# Side-chain substitutions in a minibinder against a DUF427 protein

A surface that mixes aromatic rings with charged and polar groups poses a double problem: a partner must cover the rings while compensating the polar groups for the water it displaces. The site considered here, on a DUF427 domain-containing protein from a Gammaproteobacteria bacterium, is such a surface. All structures and binding effects below are computed rather than measured.

Target sequence: MELTKAVVAQRDKWEYRGQKRPRFAVEPGPEQESVWDYPRPPRIEEEGREVLVRTDDILIVLSKKAIRILETAGAPTIYVPPEDVELPQVGLNRNEYFCEWKGIAQGVVGCNGNEIGWQYVDTFGEYESIKGWYSFYPGRVYCYLGKEMVRAQAGGYYGGWISPEVVGPFKGDPGTEGL

Starting binder, 94 residues: MISFKDAGKIEVSDGDDKIVILVDEDLDADQKAVISNSLRRFIEKHKKAGKIDSEEAKEELKKFIIELLDELGFEPSEEAEEGNTLSFKPKKKH

Backbone model:
Amino acid sequence: MELTKAVVAQRDKWEYRGQKRPRFAVEPGPEQESVWDYPRPPRIEEEGREVLVRTDDILIVLSKKAIRILETAGAPTIYVPPEDVELPQVGLNRNEYFCEWKGIAQGVVGCNGNEIGWQYVDTFGEYESIKGWYSFYPGRVYCYLGKEMVRAQAGGYYGGWISPEVVGPFKGDPGTEGL
Amino acid sequence: MISFKDAGKIEVSDGDDKIVILVDEDLDADQKAVISNSLRRFIEKHKKAGKIDSEEAKEELKKFIIELLDELGFEPSEEAEEGNTLSFKPKKKH
Repeated sequence: MELTKAVVAQRDKWEYRGQKRPRFAVEPGPEQESVWDYPRPPRIEEEGREVLVRTDDILIVLSKKAIRILETAGAPTIYVPPEDVELPQVGLNRNEYFCEWKGIAQGVVGCNGNEIGWQYVDTFGEYESIKGWYSFYPGRVYCYLGKEMVRAQAGGYYGGWISPEVVGPFKGDPGTEGL
Repeated sequence: MISFKDAGKIEVSDGDDKIVILVDEDLDADQKAVISNSLRRFIEKHKKAGKIDSEEAKEELKKFIIELLDELGFEPSEEAEEGNTLSFKPKKKH
């Protein structure tokens, strides 16, 4: 996608970009990381743990090639390449989502038609490496980093993967109102 | 959640609550960027301010949507609101 003045203006509006934790942020322990330290623009990193995504009956993903994307205030989001997805078990719907950093995503549906994840179908140049890659909502499907089953962010809107090493408060958490 | 659907339909959802925006024109990527980011920031700011009355918050969001679409060159249609659906059409002088 081409980066326009309108998109740049939206990118420029964020107060927190990882340069300073807000006063309400939880102090991380030695083996923890604060989501308020994550940067804007979002950073892409390799995810060294094996990623597994499943329903009660269906294995959807098994991947050792995952990446994670770290953006201020959100738990890491996990992306896997299409070759590690059981493609007959997923499809795309017509819902589009716009991210001023990454681009345009479509909703990913499971066999029952429920939206369980998303796929970036067009990307800005910095995020071209995730074009066609899949991510999934914890809590709608079972998501694992190694042997650890992750938790969903509150409210069901955000797709961050909450594991014990990551501390918030996260976007969408109860009690973030008025902070 | 802010999702863009076919035929100029935008859904703004928060749990079971949903506001539907119908625009009588296809939206381009710039319009989608402005709409998505402005709504996301407004909703986040409203939560930080401790305004959690769902009916009052919903009315403030509807007012904000009207102002936002006005700045993008759209005005409410005749009979513009039914429940949580807001309808818009292009202004004739862009």

The binder's first strand runs beside target R94 to Y97, and its first helix lies against target F98, E100, Q10 and W14. Substitutions are always in the binder. Each variant is built on, and compared with, the baseline, meaning the best design so far.

## 1. A29->F and L69->M

A29, in the first helix, only grazes target F98, and L69, in the second, has no lasting target contact. With both substitutions, the binder is predicted to grip the target better, and this variant becomes the baseline. F29 meets target M1, T4, V7, F98, I104 and F124, while M69 stays off the interface. Covering this largely nonpolar patch is the likely benefit, though neither change is tested alone.

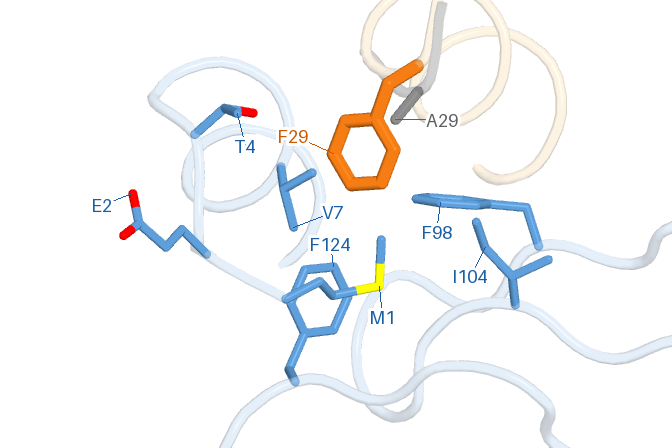
A29->F near target V7, F98, I104 and F124, with the old side chain gray, the new one orange and target residues blue. Throughout, dashed lines are the polar contacts of just the one model drawn; the description keeps to bonds found in a majority of the models.

## 2. K47->Y

K47, in a loop, brushes target G172, G175 and T176. In this model, the substitution leaves binding about the same, and the baseline stands. Y47 only skims target E177, so the ring apparently finds little to cover.

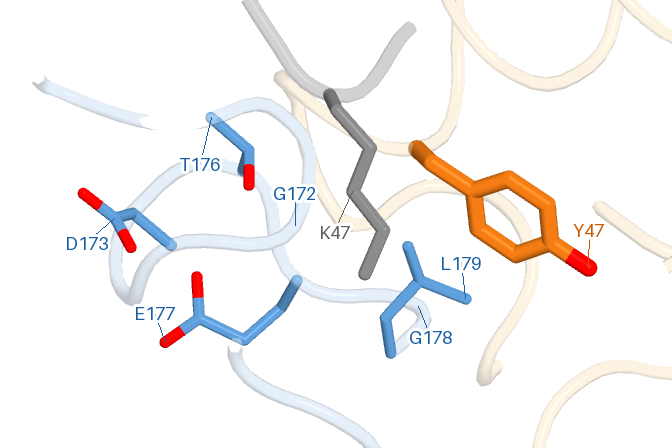
K47->Y near target G172, T176 and E177.

## 3. R41->Q

R41, in the first helix, rests against target K13 and W14, despite sharing the lysine's positive charge. The predicted effect is to reduce binding, and the variant is dropped. Q41 keeps W14 but loses K13. Arginine's reach may be worth more than the charge repulsion costs.

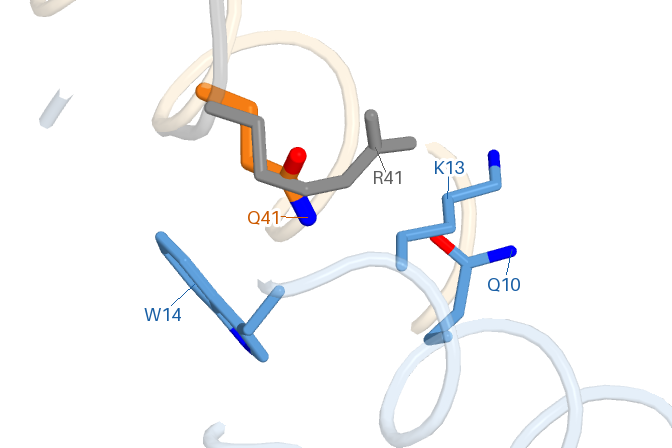
R41->Q near target Q10, K13 and W14.

## 4. S3->Q, N37->I, R41->K and K48->F

S3 touches target Y97, and N37 contacts target Q10 and hydrogen-bonds to target E100. R41 lies on target K13 and W14, and K48 on target Y16 and F24. Relative to the baseline, this variant is computed to bind worse and is set aside. Q3 hydrogen-bonds to target Y97, K41 does so to target Q10, and F48 meets target F24, W36 and P169. I37, however, cannot hydrogen-bond to E100. Leaving that carboxylate against a hydrocarbon may be costly, but the individual effects cannot be separated.

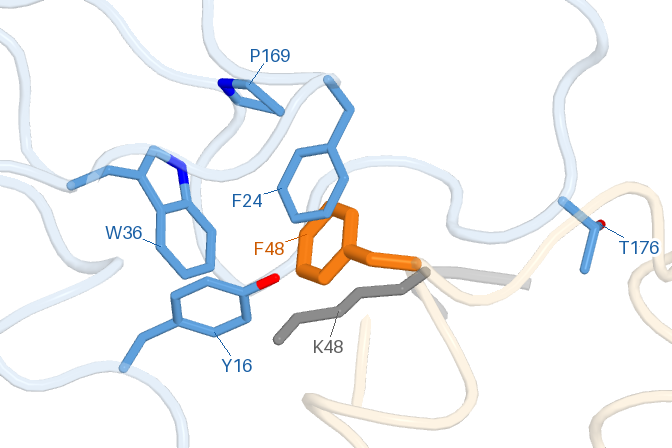
K48->F near target Y16, F24, W36 and P169.

## 5. K48->G

The loop residue K48 leans on target Y16 and F24. Its replacement is predicted to be favorable for binding and is carried forward. G48 forms backbone-to-backbone hydrogen bonds with target G175, T176 and E177, and neighboring K47 settles against target G172. Glycine tolerates backbone angles that other residues disfavor, which plausibly lets the two loops pair.

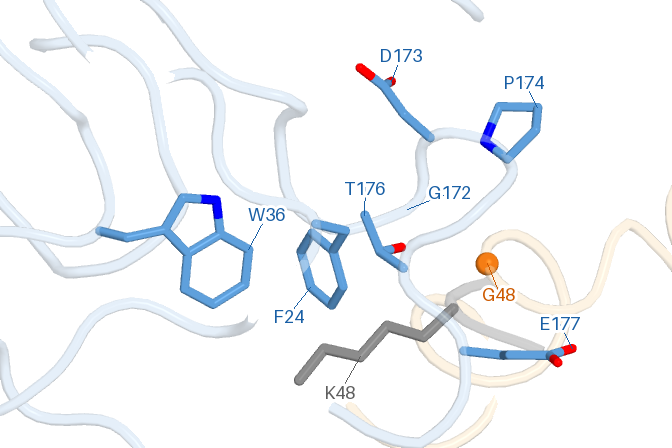
K48->G near target F24, P174, T176 and E177.

## 6. F29->I, I43->G, K47->P and K51->L

F29 covers target M1, V7, F98, I104 and F124, and K47 touches target G172. Neither I43 nor K51 contacts the target consistently. The calculation suggests better binding, and all four substitutions enter the baseline.

The binder shifts on the target. I29 retains target M1, F98 and I104, P47 lies against target F24 and W36, L51 contacts target K171, and G43 grazes it. Binder R40 gains a salt bridge to target E71, while G48 loses its backbone pairing with target G175 and T176. Proline's ring suits an aromatic surface and may stiffen the loop, but the gain belongs to the set as a whole.

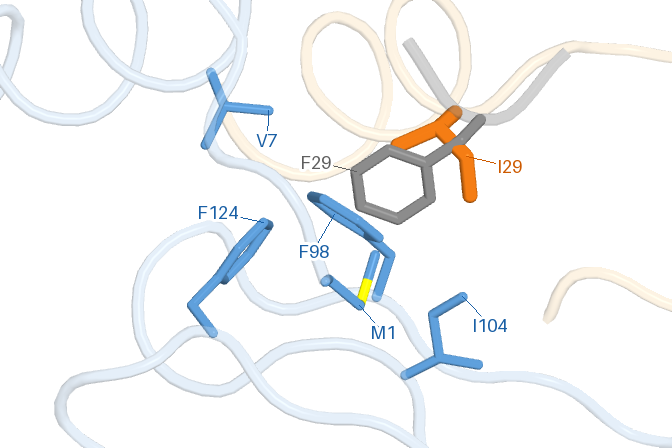
F29->I near target M1, V7, F98, I104 and F124.

## 7. E44->H

E44, in the first helix, contacts target W14, W36 and A73 and forms a salt bridge with target R40. With histidine here, the modelled binder grips the target worse, so glutamate stays. The binder moves, H44 touches target W14 and K171, and binder P47 leaves target F24 and W36. A mostly neutral side chain probably cannot replace the lost charge pair.

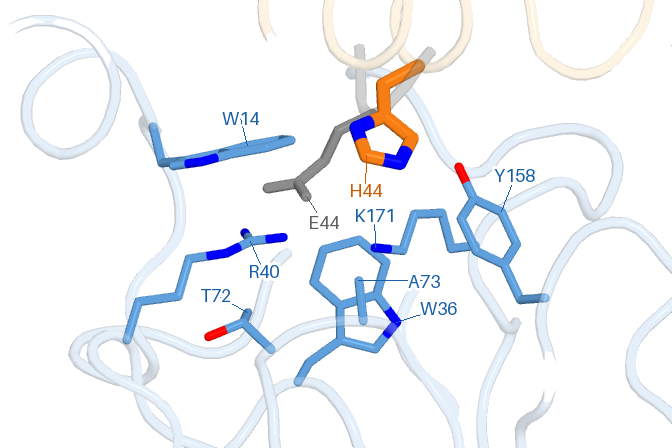
E44->H near target W14, W36, R40 and K171.

## 8. E44->K

The same glutamate, salt-bridged to target R40, is now exchanged for lysine. In this model, the binder appears far worse at binding, and the variant is discarded. K44 still touches target W14 but places a positive charge near target R40 and K171. Losing an attraction and adding repulsion would explain why lysine fares worse than histidine.

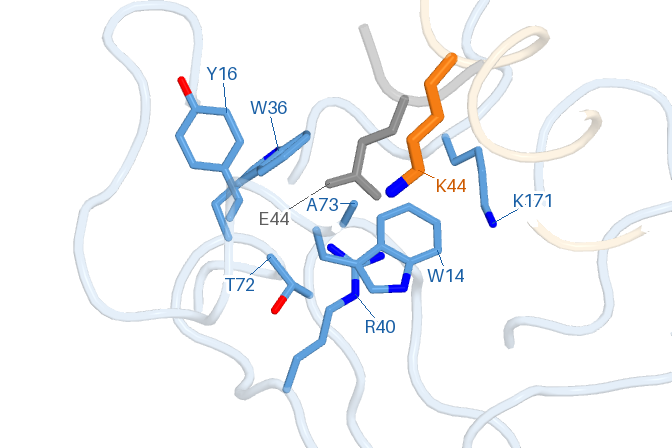
E44->K near target W14, R40 and K171.

## 9. S36->Q

S36, in the first helix, sits against target F98 and hydrogen-bonds to its backbone. The substitution is predicted to reduce binding sharply and is not kept. Q36 preserves both interactions, but the binder is displaced: its N37 loses hydrogen bonds to target Q10 and E100, and its R40 approaches the like-charged target K171. The longer side chain may reach the same backbone only by pushing the helix out of place.

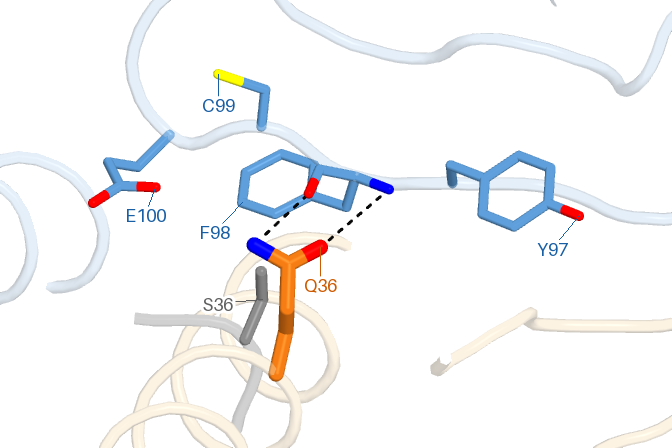
S36->Q near target Y97, F98, C99 and E100.

## 10. F4->A

F4, in the first strand, lies against target E96 and pairs with it through the backbone. Against the baseline, the alanine variant is computed to be far worse and is dropped. No reliable bound arrangement emerges. Alanine can make the same backbone hydrogen bond, so that bond does not explain the loss. The ring may instead support the strand or the binder's fold.

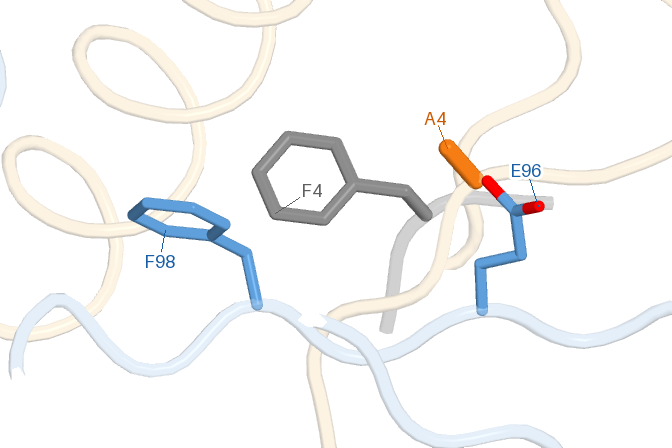
F4->A near target E96 and F98.

## 11. F4->R, D16->M, V34->E and R40->M

F4 pairs with target E96, D16 has no persistent contact, and V34 touches target Q10. Binder R40 lies on target W14 and forms salt bridges with target E71 and E100. The predicted effect is strongly unfavorable, and the baseline is retained. The model cannot place this binder with confidence. Removing the F4 ring may be enough, as in variant 10, although methionine also gives up the arginine's charge.

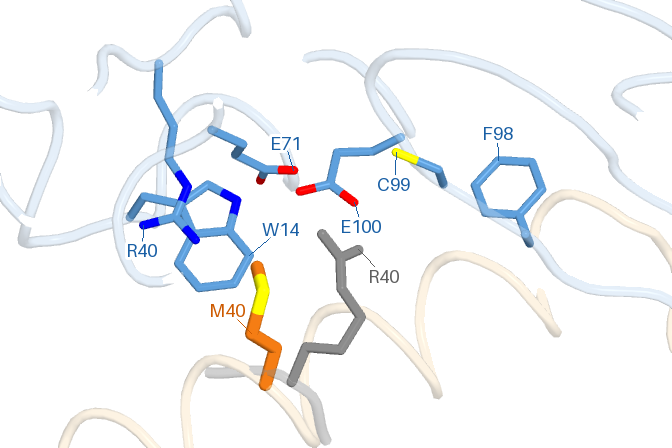
Binder R40->M near target W14, E71 and E100, with the variant laid onto the earlier design's pose.

## 12. D14->N, D30->G, V34->A and R40->F

D14 grazes target Y158, while D30 hydrogen-bonds to target T4 and touches target A6. V34 contacts target Q10, and binder R40 meets target W14, E71 and E100. The calculation suggests much poorer binding, and none of these changes is kept. The binder shifts, with N14 on target Y157 and A34 still on Q10. F40 keeps W14 but forms no salt bridges, and G30 only brushes A6. The lost polar interactions are plausible causes, as is glycine's tendency to loosen a helix.

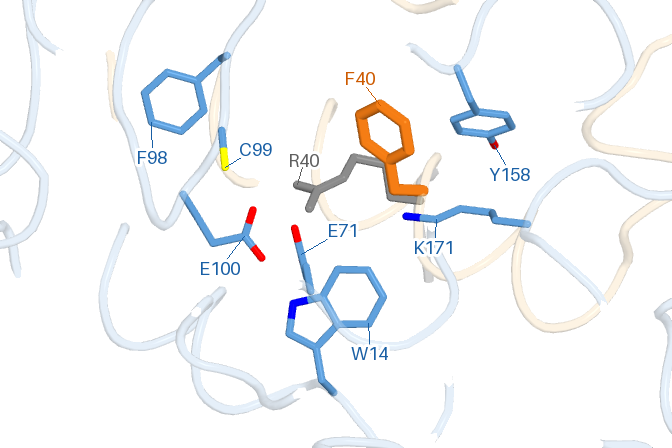
Binder R40->F near target W14, E71 and E100.

## 13. F4->K and K32->R

F4 pairs with target E96, while K32 forms a salt bridge to that glutamate and touches target F98. With these substitutions, the binder is expected to grip the target far worse, and the baseline stands. Its placement is too uncertain to assign contacts. Since arginine preserves the charge at position 32, the missing F4 ring is the likelier cause.

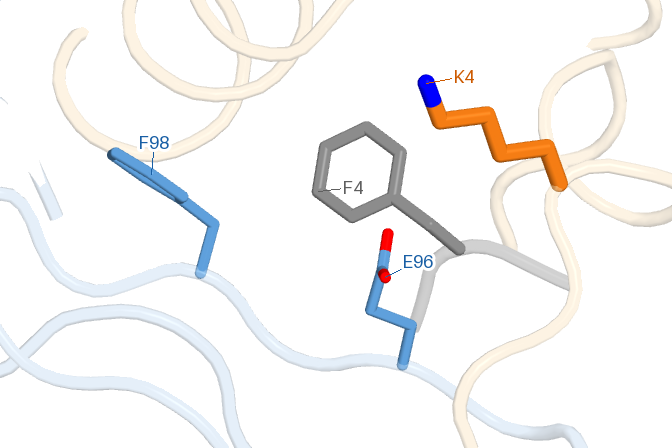
F4->K near target E96 and F98, with the variant laid onto the earlier design's pose.

## 14. I2->V, D6->E, R41->L and P47->Q

I2 skims target E96 and Y97, and D6 skims target R94. R41 rests on target K13 and W14, and P47 on target F24 and W36. In this model, the combination leaves the binder much worse at binding, and it is set aside. V2 and L41 keep their predecessors' partners, but E6 loses contact and Q47 trades the aromatic rings for target T176. The binder also moves, separating its N37 from target E100. These losses may all contribute, but none is isolated.

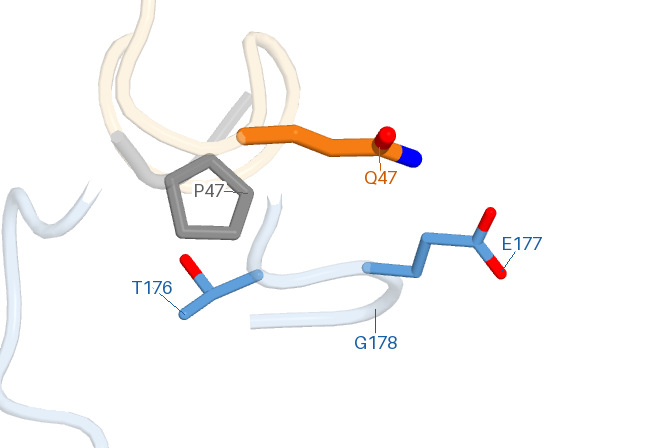
P47->Q near target T176, E177 and G178, with the old binder laid onto the new pose.

## 15. R41->A

R41, which spans target K13 and W14, is shortened to alanine. This is predicted to reduce binding greatly, so arginine remains. A41 touches only W14. The larger penalty than with glutamine suggests that side-chain length matters here. Lysine and leucine do reach K13, but they appear only alongside other changes, so their own effects are unknown.

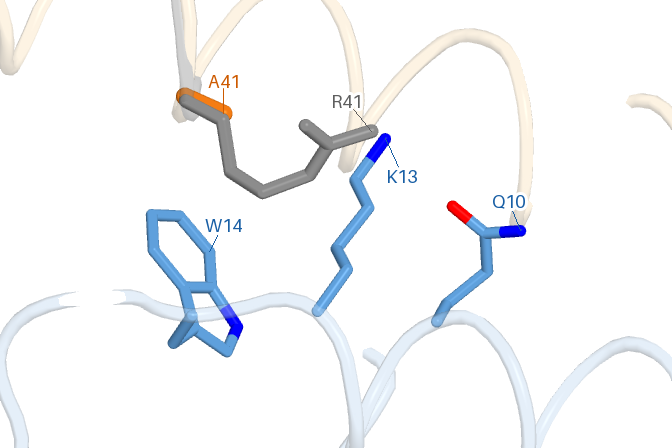
R41->A near target Q10, K13 and W14.

## 16. A33->M

A33, in the first helix, contacts target F98. Compared with the baseline, the methionine variant is computed to bind better and replaces it. M33 reaches target V7, F98, C99, G103 and F124, and binder F4 now also touches F98. Binder I29 loses target M1, and binder R40 loses target E71. The flexible, nonpolar side chain probably fills space that alanine leaves empty, outweighing those losses.

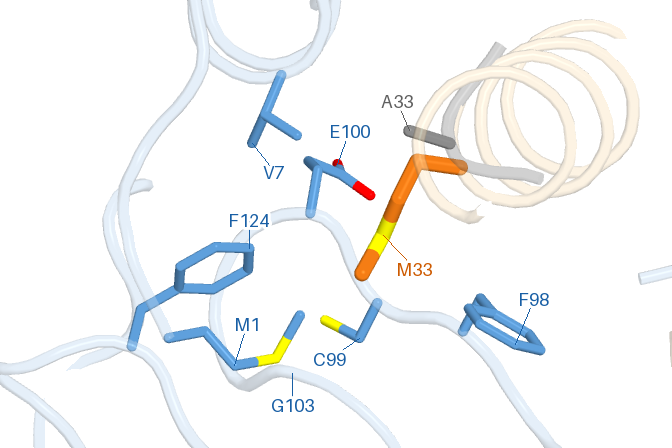
A33->M near target V7, F98, C99, G103 and F124.

## 17. S3->M, V12->L, S13->L and H46->P

S3 touches target Y97, whereas V12, S13 and H46 have no regular target partners. The predicted effect is roughly neutral, and the baseline is unchanged. M3 contacts target N95 and Y97, while L12, L13 and P46 reach target L179, Y157 and F24, respectively. Binder K5 loses its hydrogen bond to target N95, which may offset the added contact.

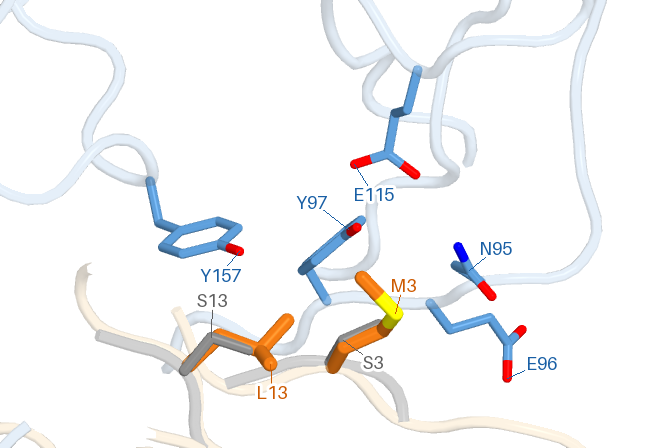
S3->M and S13->L near target N95, Y97 and Y157.

## 18. K32->F and V34->L

K32 lies against target F98, and V34 against target Q10. The calculation suggests far poorer binding, and the variant is dropped. No trustworthy complex is obtained, so contacts cannot explain the result. Extra bulk may crowd the helix, but either substitution could be responsible.

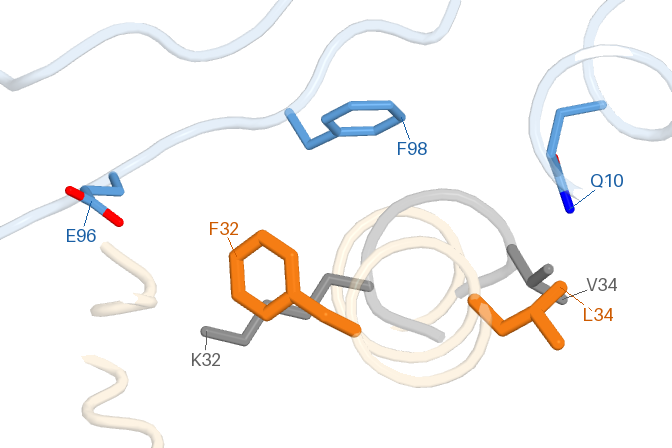
K32->F and V34->L near target Q10, E96 and F98.

## What the predictions favor

The best design is variant 16, which carries A29->I, A33->M, I43->G, K47->P, K48->G, K51->L and L69->M. It is predicted to bind far better than the starting design, with a confidently modelled interface.

Final sequence: MISFKDAGKIEVSDGDDKIVILVDEDLDIDQKMVISNSLRRFGEKHPGAGLIDSEEAKEELKKFIIELMDELGFEPSEEAEEGNTLSFKPKKKH

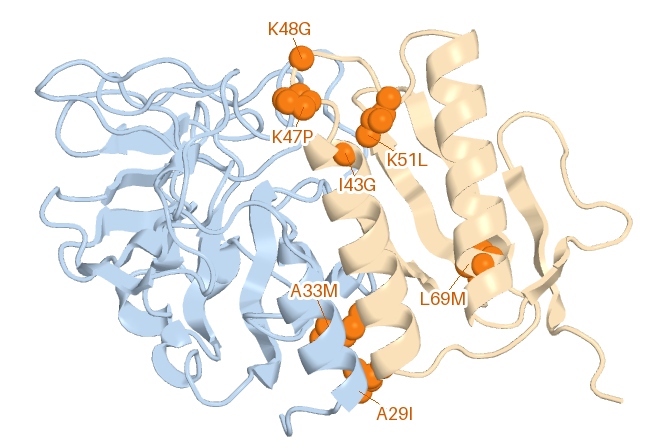
The final complex, with the target pale blue, the binder pale orange and side chains that differ from the start shown as orange spheres.

The predictions favor nonpolar side chains over target V7, F98, I104 and F124, supplied by binder M33 and, on less direct evidence, I29. Beside this patch, they favor phenylalanine at binder position 4, on the strand that pairs with target E96, and a small hydrogen-bonding residue at 36 for the backbone of target F98.

Farther along the helix, the favored binder residues are a long arginine at 41 across target K13 and W14, and an acid at 44 opposite target R40. Binder N37 and R40 provide polar partners for target E100, although they are altered only in combinations. In the following loop, glycine is favored at 48, and proline at 47 accompanies a predicted gain and rests on target F24.

The predictions argue against removing the ring at binder position 4, lengthening 36, shortening 41 or placing a positive charge at 44. Enlarging 32 and 34 together also fares badly, and added contact at the edges of the site does not by itself ensure better predicted binding.